A tyrosine on a helix of the globin domain-containing protein from Eisenibacter elegans marked this binding site, with glutamates to one side and lysines and an arginine to the other. The binder was an antibody Fv with a heavy chain (HC) and a light chain (LC). Every structure and outcome described here was computed, and none was measured in an assay.

Target sequence: MDNTILNADEKELIKNSWATLVAKSQQIGLHFYTQLFEQHPEFQPLFKDNTQEQARKLSYIITLVVTKLDKLEHIGEEVKYLGKRHINYQVRPEYFDPFLALLLQSIKEVYPEYWSDELNNAWSKVLHNVGEAMKKVLAGA

Starting design: VH: DVQLQESGPSLVKPSQTLSLTCSVTGDSITNEFWSWIRKFPGNRLEYMGYVDYDGNAYYNPSLKSRISITRDTSKNQYYLDLNSVTTEDTATYYCANYELDYWGQGTLVTVSA VL: DIVLTQSPATLSVTPGNSVSLSCRASQSVVLLLHWYQQKSHESPRLLIKANPPSDSGIPSRFSGSGSGTDFTLSINSVETEDFGMYFCQQRVDMPATFGGGTKLEIK

Backbone model:
Amino acid sequence: MDNTILNADEKELIKNSWATLVAKSQQIGLHFYTQLFEQHPEFQPLFKDNTQEQARKLSYIITLVVTKLDKLEHIGEEVKYLGKRHINYQVRPEYFDPFLALLLQSIKEVYPEYWSDELNNAWSKVLHNVGEAMKKVLAGA
Amino acid sequence: DVQLQESGPSLVKPSQTLSLTCSVTGDSITNEFWSWIRKFPGNRLEYMGYVDYDGNAYYNPSLKSRISITRDTSKNQYYLDLNSVTTEDTATYYCANYELDYWGQGTLVTVSA
Amino acid sequence: DIVLTQSPATLSVTPGNSVSLSCRASQSVVLLLHWYQQKSHESPRLLIKANPPSDSGIPSRFSGSGSGTDFTLSINSVETEDFGMYFCQQRVDMPATFGGGTKLEIK
Repeated sequence: MDNTILNADEKELIKNSWATLVAKSQQIGLHFYTQLFEQHPEFQPLFKDNTQEQARKLSYIITLVVTKLDKLEHIGEEVKYLGKRHINYQVRPEYFDPFLALLLQSIKEVYPEYWSDELNNAWSKVLHNVGEAMKKVLAGA
Repeated sequence: DVQLQESGPSLVKPSQTLSLTCSVTGDSITNEFWSWIRKFPGNRLEYMGYVDYDGNAYYNPSLKSRISITRDTSKNQYYLDLNSVTTEDTATYYCANYELDYWGQGTLVTVSA
Repeated sequence: DIVLTQSPATLSVTPGNSVSLSCRASQSVVLLLHWYQQKSHESPRLLIKANPPSDSGIPSRFSGSGSGTDFTLSINSVETEDFGMYFCQQRVDMPATFGGGTKLEIK
């Protein structure tokens, strides 16, 4: 069952949380990539840029997804566009689940006092949808 | 390398439709989102709109009643139609990809009686 | 529409010196702000975004900073090929508006 459709309340939760988190988005990205490469050293060769630049790219992608939530009918196309332009084609589809789980945890750790089950569910849906679109880019490449 | 080339009339009369073609070589048009941008005299740039992977177009609201962006995947081309032009539509018109990291050379279109 | 105000309108600089160009947005564009260079008789060239093209060919002397409403393009040690127009663009909302530009010219 693909439960990736966000309702209006979930979109509002995502937009409001990112408005707070964006000031720390570089910190989220740096923490995330540090942990990712520590836990999965085999992933490091997949990323050409240094960690600072990777964090900037991650922040840009998240911001783009969040700003497009109001125009949901084409968010899948925007995510596919991002994947085609920015994913290293040596990335295997099974890497995305641990990648996205760690990303969710990294966002959560920056925003712990406001984190709720509803916010966790909303972010999980966004990240799942992005991940599935990215997997399709790898398969259809 | 991907290359973009605008083509079309350089002079259009007021009230007519301005029609431009962007020819894409070096990649399939279906692998990108494609934009139209124009630059007015006096160095003001205006983003006009884009077309996505499925051919759905998204427009600058100020142009929405007059603009159409379409494509022909068999010719590897995409198009701009701007209806009911006035002298205020005189500009250099550029085609580009969605992220604007590669552009055509631009074509000056003058709207004059 | 989101209005982008660039300052100064013209910036005269001796090659070798460093400069900063300002872009201020009428409302938050979060991180979605791009910078373009346009030389005479050329098409605009993308210089800065959060996700630049692989091997963009953009010299390291160019850097962007800022978030929200206040953004800066910095050029460390300006070279003669850097003279021309610089535009910022927001990509939060359609229309994806551009600033009015800053002309960088030789002093």

Numbering runs sequentially along each chain, without an antibody scheme, and residues lacking an HC or LC label belong to the target. In the starting model, the HC loops surrounded that tyrosine, Tyr81, while the LC lay across a less charged patch around Val22, Tyr60 and Leu64. Each round was compared with the working design, meaning the best so far.

In round 1, LC Leu32 to Gly and LC Met94 to Leu compromised the predicted affinity. LC Leu32, in CDR-L1, had rested against Tyr60, Thr63, Leu64 and Thr67, whereas LC Met94 had no lasting contact. The variant could not be placed reliably, probably because glycine left no side chain to fill that patch.

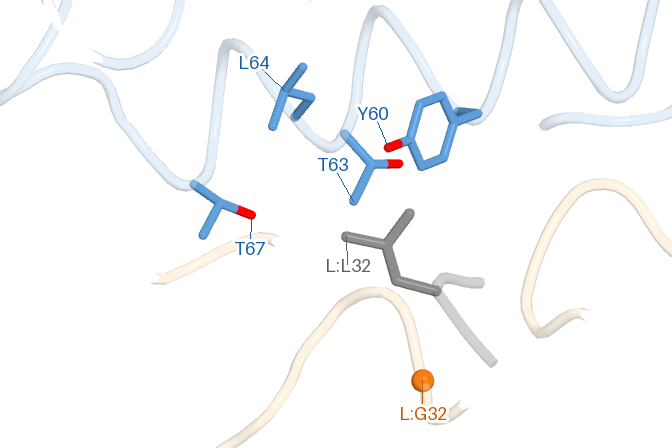
LC Leu32 to Gly beside Tyr60, Thr63, Leu64 and Thr67, with the old side chain gray, the new residue orange and the target residues blue. Here and below, any dashes link polar atoms that lie close in one sampled model; the description keeps to bonds found in a majority of the models.

Round 2, HC Tyr98 to Lys with LC Ala50 to Asp, was predicted to disfavor complex formation strongly. HC Tyr98, in CDR-H3, had hydrogen-bonded to Glu78 and leaned on Tyr81, and LC Ala50 had touched Tyr60. No dependable pose emerged. Both substitutions put a charge against an aromatic ring, where shedding water may have been costly.

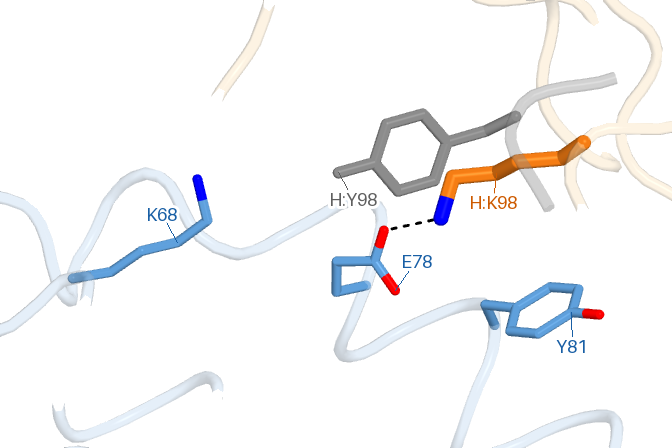
HC Tyr98 to Lys, with Lys68, Glu78 and Tyr81.

When introduced in round 3, LC Leu31 to Phe and LC Leu32 to Pro impaired modelled binding. LC Leu31 had contacted Val22 and Ser59, next to the patch covered by its neighbor. The pose became uncertain, perhaps because the ring was too bulky or proline distorted the loop.

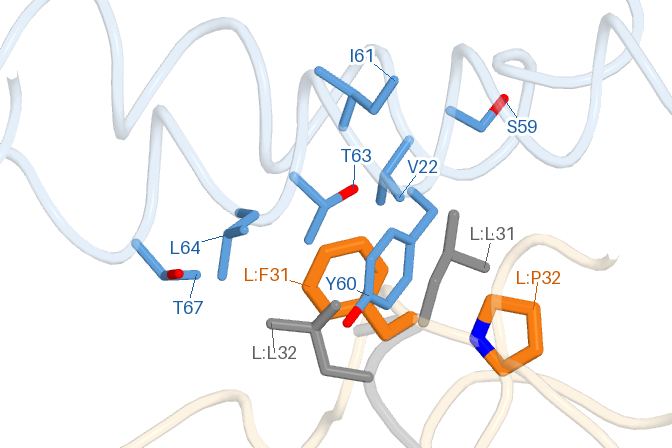
LC Leu31 to Phe and LC Leu32 to Pro, near Val22, Ser59, Tyr60 and Leu64.

In round 4, HC Tyr102 to Glu and LC Ser54 to Asp lowered the predicted affinity. HC Tyr102 had only grazed Arg85, and LC Ser54 had no consistent partner. Such sparse contacts did not explain why the variant lacked a reliable pose.

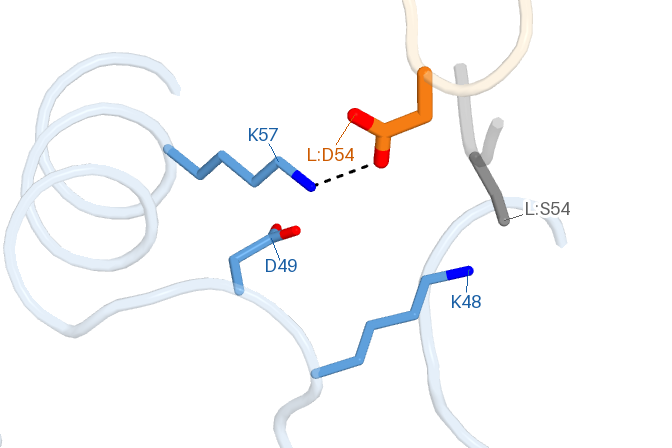
LC Ser54 to Asp, with Lys48, Asp49 and Lys57.

Round 5, HC Tyr53 to Trp with LC Leu32 to Val, was computed to disfavor the complex heavily. HC Tyr53, in CDR-H2, had lain along Lys80, Tyr81 and Lys84. No clear arrangement was found: tryptophan may have crowded that helix, or the shorter, branched valine may have fitted poorly near Leu64.

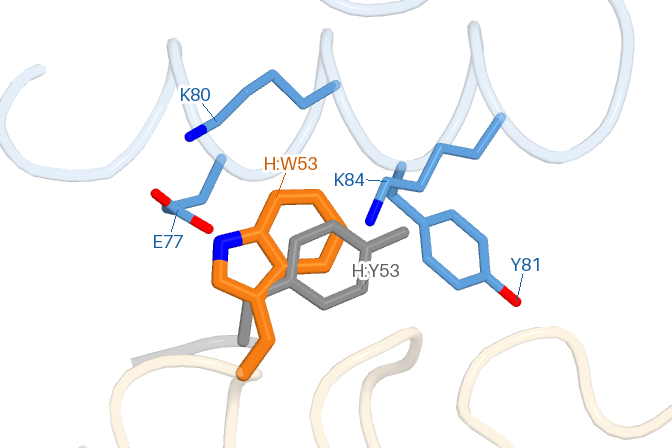
HC Tyr53 to Trp, with Glu77, Lys80, Tyr81 and Lys84.

When made in round 6, HC Tyr58 to Trp and LC His34 to Arg impaired predicted binding. HC Tyr58 had no stable contact at this stage, and LC His34 had merely brushed Tyr60. Both replacements were larger, but the old contacts offered little reason for the uncertain pose that followed.

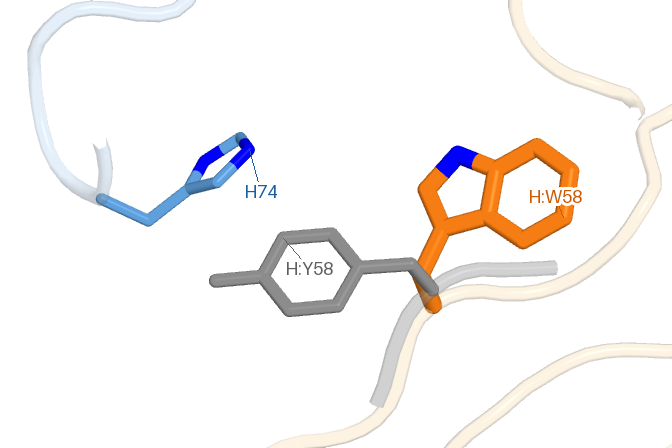
HC Tyr58 to Trp, with His74.

In round 7, LC Leu31 to Phe and LC Pro52 to Lys severely compromised the expected affinity. LC Pro52 had no persistent contact, though its rigidity may have shaped CDR-L2. Again a variant with phenylalanine in place of the leucine beside Val22 could not be positioned confidently, but neither round isolated that change.

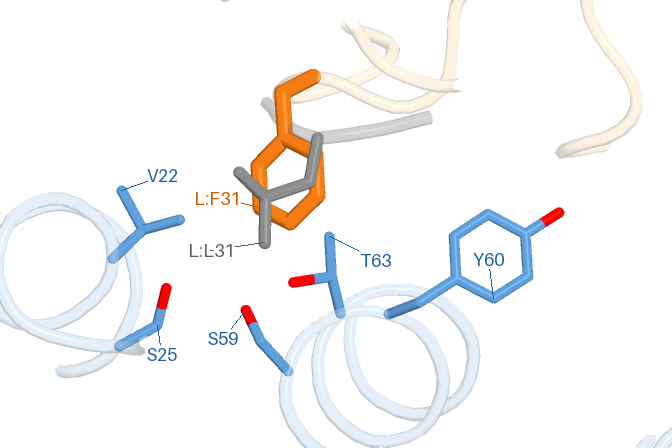
LC Leu31 to Phe, with Val22, Ser25, Ser59, Tyr60 and Thr63.

Round 8, LC Val30 to Glu with LC Asp93 to Glu, was predicted to favor complex formation. LC Val30 had touched Val22 and Thr63; the glutamate instead lay on Thr67 and formed a salt bridge with Lys15. LC Glu93 lost the aspartate's bridge to Lys71. Nearby, LC His34 settled against Tyr60 and LC Leu32 left Thr63. The new charge pair plausibly drove the gain, although it was not tested alone. This variant replaced the start as the working design.

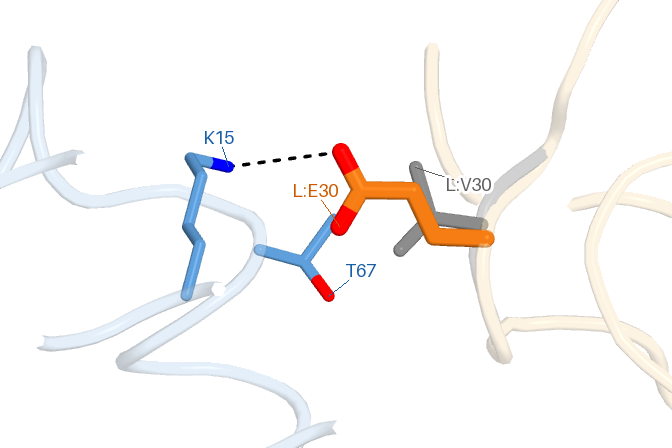
LC Val30 to Glu, with Lys15 and Thr67.

When introduced in round 9, LC Lys49 to Phe and LC Ser56 to Tyr greatly impaired modelled binding. LC Lys49, a framework residue, had rested on Tyr60, and LC Ser56 had scarcely reached Glu53. The model gave no trustworthy pose, possibly because rigid rings did not fit where a flexible side chain and a small one had been.

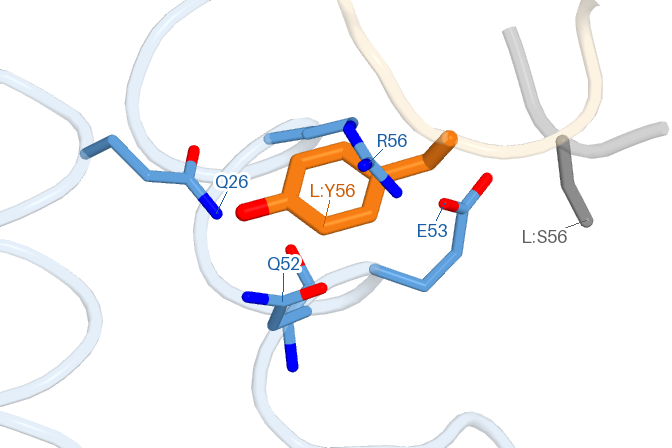
LC Ser56 to Tyr, with Gln26, Gln52, Glu53 and Arg56.

In round 10, HC Glu32 to Asp and LC Glu30 to Gly roughly conserved the predicted affinity. In CDR-H1, HC Asp32 kept the hydrogen bond and packing with Tyr81 and the salt bridge with Arg85, and now also nestled against that arginine. HC Asn31 gained a backbone hydrogen bond to Arg85, and LC Pro52 met Val22. LC Gly30, however, gave up the Lys15 bridge, so gains and losses may have cancelled. Neither substitution was kept.

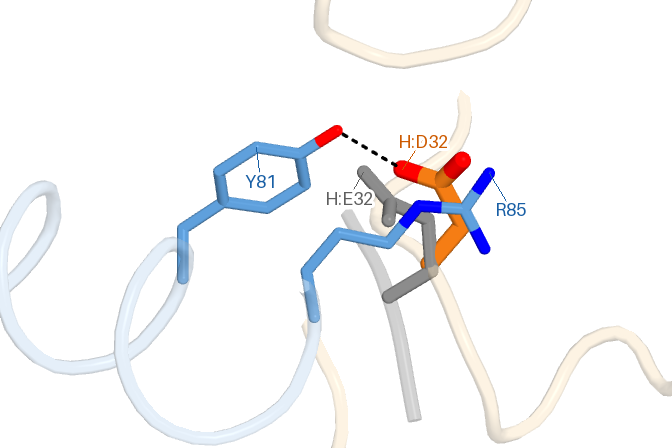
HC Glu32 to Asp, with Tyr81 and Arg85.

Round 11, HC Tyr53 to Leu with LC Glu30 to Asp, was predicted to leave complex formation essentially unaffected. Leucine still lay along Lys80 and Lys84 but lost Tyr81, and HC Asp54 came near the like-charged Glu77. LC Asp30 retained both Lys15 and Thr67. A nonpolar side chain against the lysine stems and a shorter acid apparently sufficed, but the working design stayed unchanged.

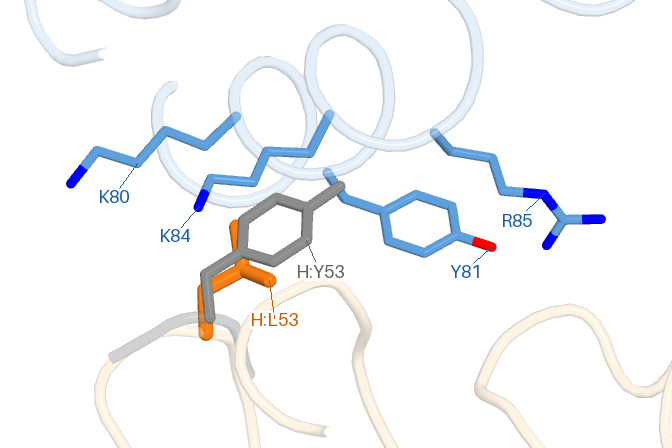
HC Tyr53 to Leu, with Lys80, Tyr81, Lys84 and Arg85.

When made in round 12, HC Asp52 to Glu and LC Leu32 to Tyr sharply impaired computed binding. HC Asp52 had no regular partner, while LC Leu32 had sat against Leu64 and Thr67. As with every other replacement of this leucine, no reliable pose remained, suggesting a patch sensitive to both size and shape.

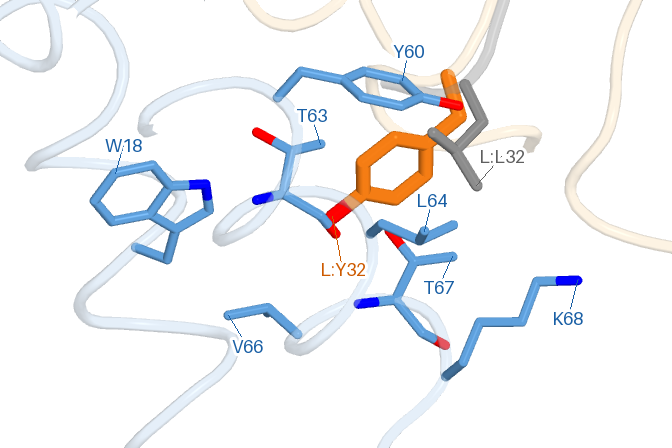
LC Leu32 to Tyr, near Trp18, Tyr60, Leu64 and Thr67.

In round 13, HC Phe33 to Leu and LC Glu30 to Leu gave a much lower predicted affinity. The first removed an aromatic ring from Tyr81, and the second removed the charge facing Lys15. Either loss could have contributed to the variant's uncertain placement.

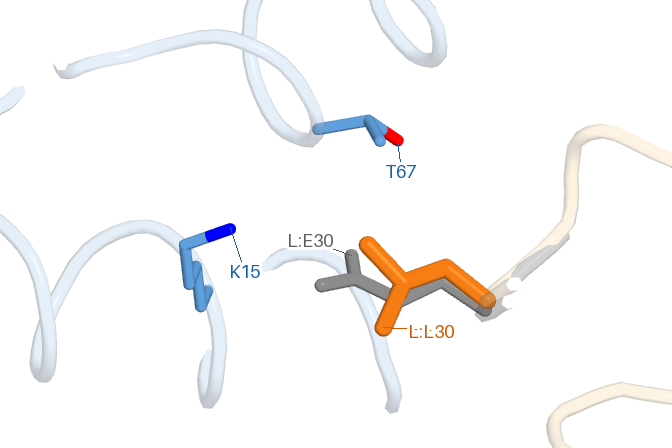
LC Glu30 to Leu, with Lys15 and Thr67.

Round 14, LC Glu30 to His with LC Val92 to Met, was expected to disfavor the complex. Histidine touched Thr63 instead of pairing with Lys15, and methionine lay on Thr67 without the valine's backbone hydrogen bond to Lys68. The binder shifted, breaking a salt bridge from HC Asp54 to Lys80 and a hydrogen bond from HC Tyr53 to the Tyr81 backbone. Extra packing by the CDR-L1 leucines seemingly could not repay these polar losses.

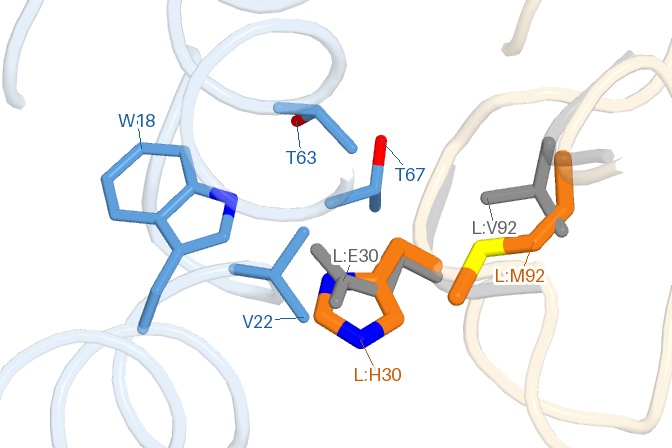
LC Glu30 to His and LC Val92 to Met, with Trp18, Val22, Thr63 and Thr67.

When introduced in round 15, HC Glu32 to Asp and LC Arg91 to Gln greatly improved predicted binding. HC Asp32 again added packing against Arg85 while keeping its polar bonds. In CDR-L3, LC Arg91 had hardly touched Lys68, whereas the glutamine made a backbone hydrogen bond to it. HC Glu99 gained packing and a hydrogen bond with Tyr60, and LC Val92 reached Thr67, although LC His34 left Tyr60 and HC Tyr53 lost its bond to the Tyr81 backbone. A snugger acid and less positive charge beside Lys68 may both have helped. The pair entered the working design.

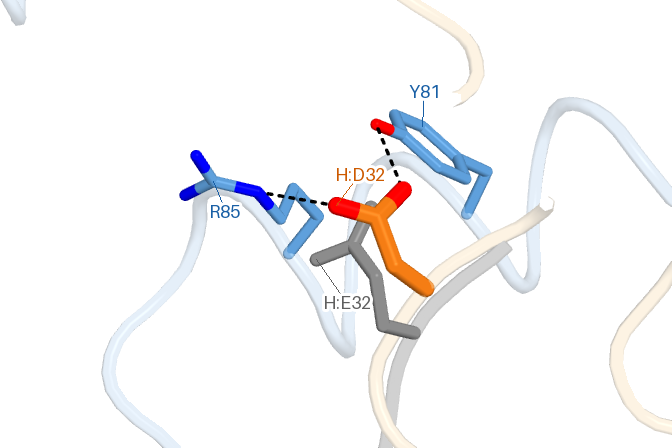
HC Glu32 to Asp, beside Tyr81 and Arg85.

In round 16, HC Asp32 to Glu and HC Tyr58 to Asn badly compromised the modelled affinity. The glutamate held Tyr81 but lost Arg85. HC Tyr58 had by now been touching and hydrogen-bonding to Glu77, and the shorter asparagine did neither. The pose moved, and LC Glu30 parted from Lys15, suggesting that the HC contacts had helped position the LC too.

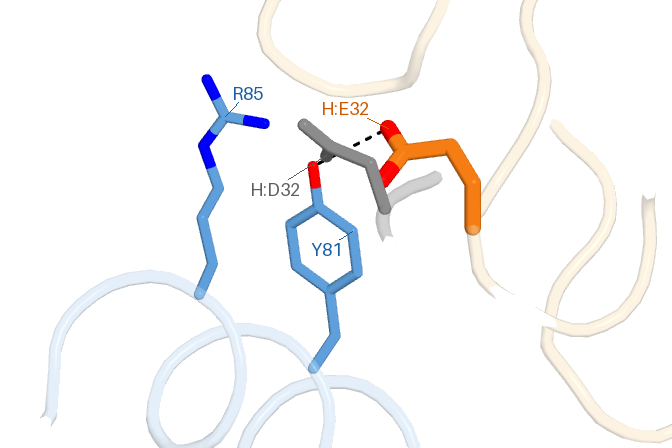
HC Asp32 to Glu, beside Tyr81 and Arg85.

The best design overall came from round 15. It carried HC Glu32 to Asp, LC Val30 to Glu, LC Arg91 to Gln and LC Asp93 to Glu, had a confidently modelled interface, and was predicted to bind far better than the start.

Final design: VH: DVQLQESGPSLVKPSQTLSLTCSVTGDSITNDFWSWIRKFPGNRLEYMGYVDYDGNAYYNPSLKSRISITRDTSKNQYYLDLNSVTTEDTATYYCANYELDYWGQGTLVTVSA VL: DIVLTQSPATLSVTPGNSVSLSCRASQSVELLLHWYQQKSHESPRLLIKANPPSDSGIPSRFSGSGSGTDFTLSINSVETEDFGMYFCQQQVEMPATFGGGTKLEIK

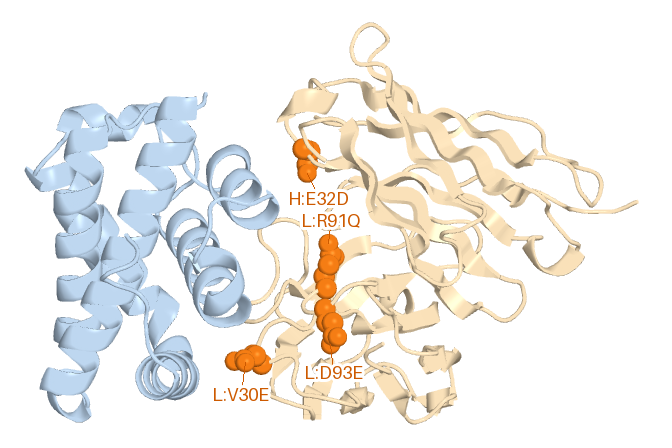
The whole final complex, with the target pale blue, the binder pale orange and the side chains that differ from the start as orange spheres.

Because substitutions came in pairs, the preferences at single positions remained inferences. Around Tyr81, the predictions favored aromatic residues at HC 33 and HC 98, tyrosine or leucine at HC 53, and tyrosine at HC 58 facing Glu77. They favored acids opposite the target's basic residues: aspartate at HC 32 for Arg85, and glutamate or aspartate at LC 30 for Lys15. Beside Lys68, the best design had neutral glutamine at LC 91. On the patch spanning Val22, Tyr60 and Leu64, the predictions favored leucines at LC 31 and LC 32, with alanine at LC 50 and lysine at LC 49. They disfavored variants that resized those leucines, put charges at HC 98 or LC 50, or brought bulkier rings to HC 53 or LC 49.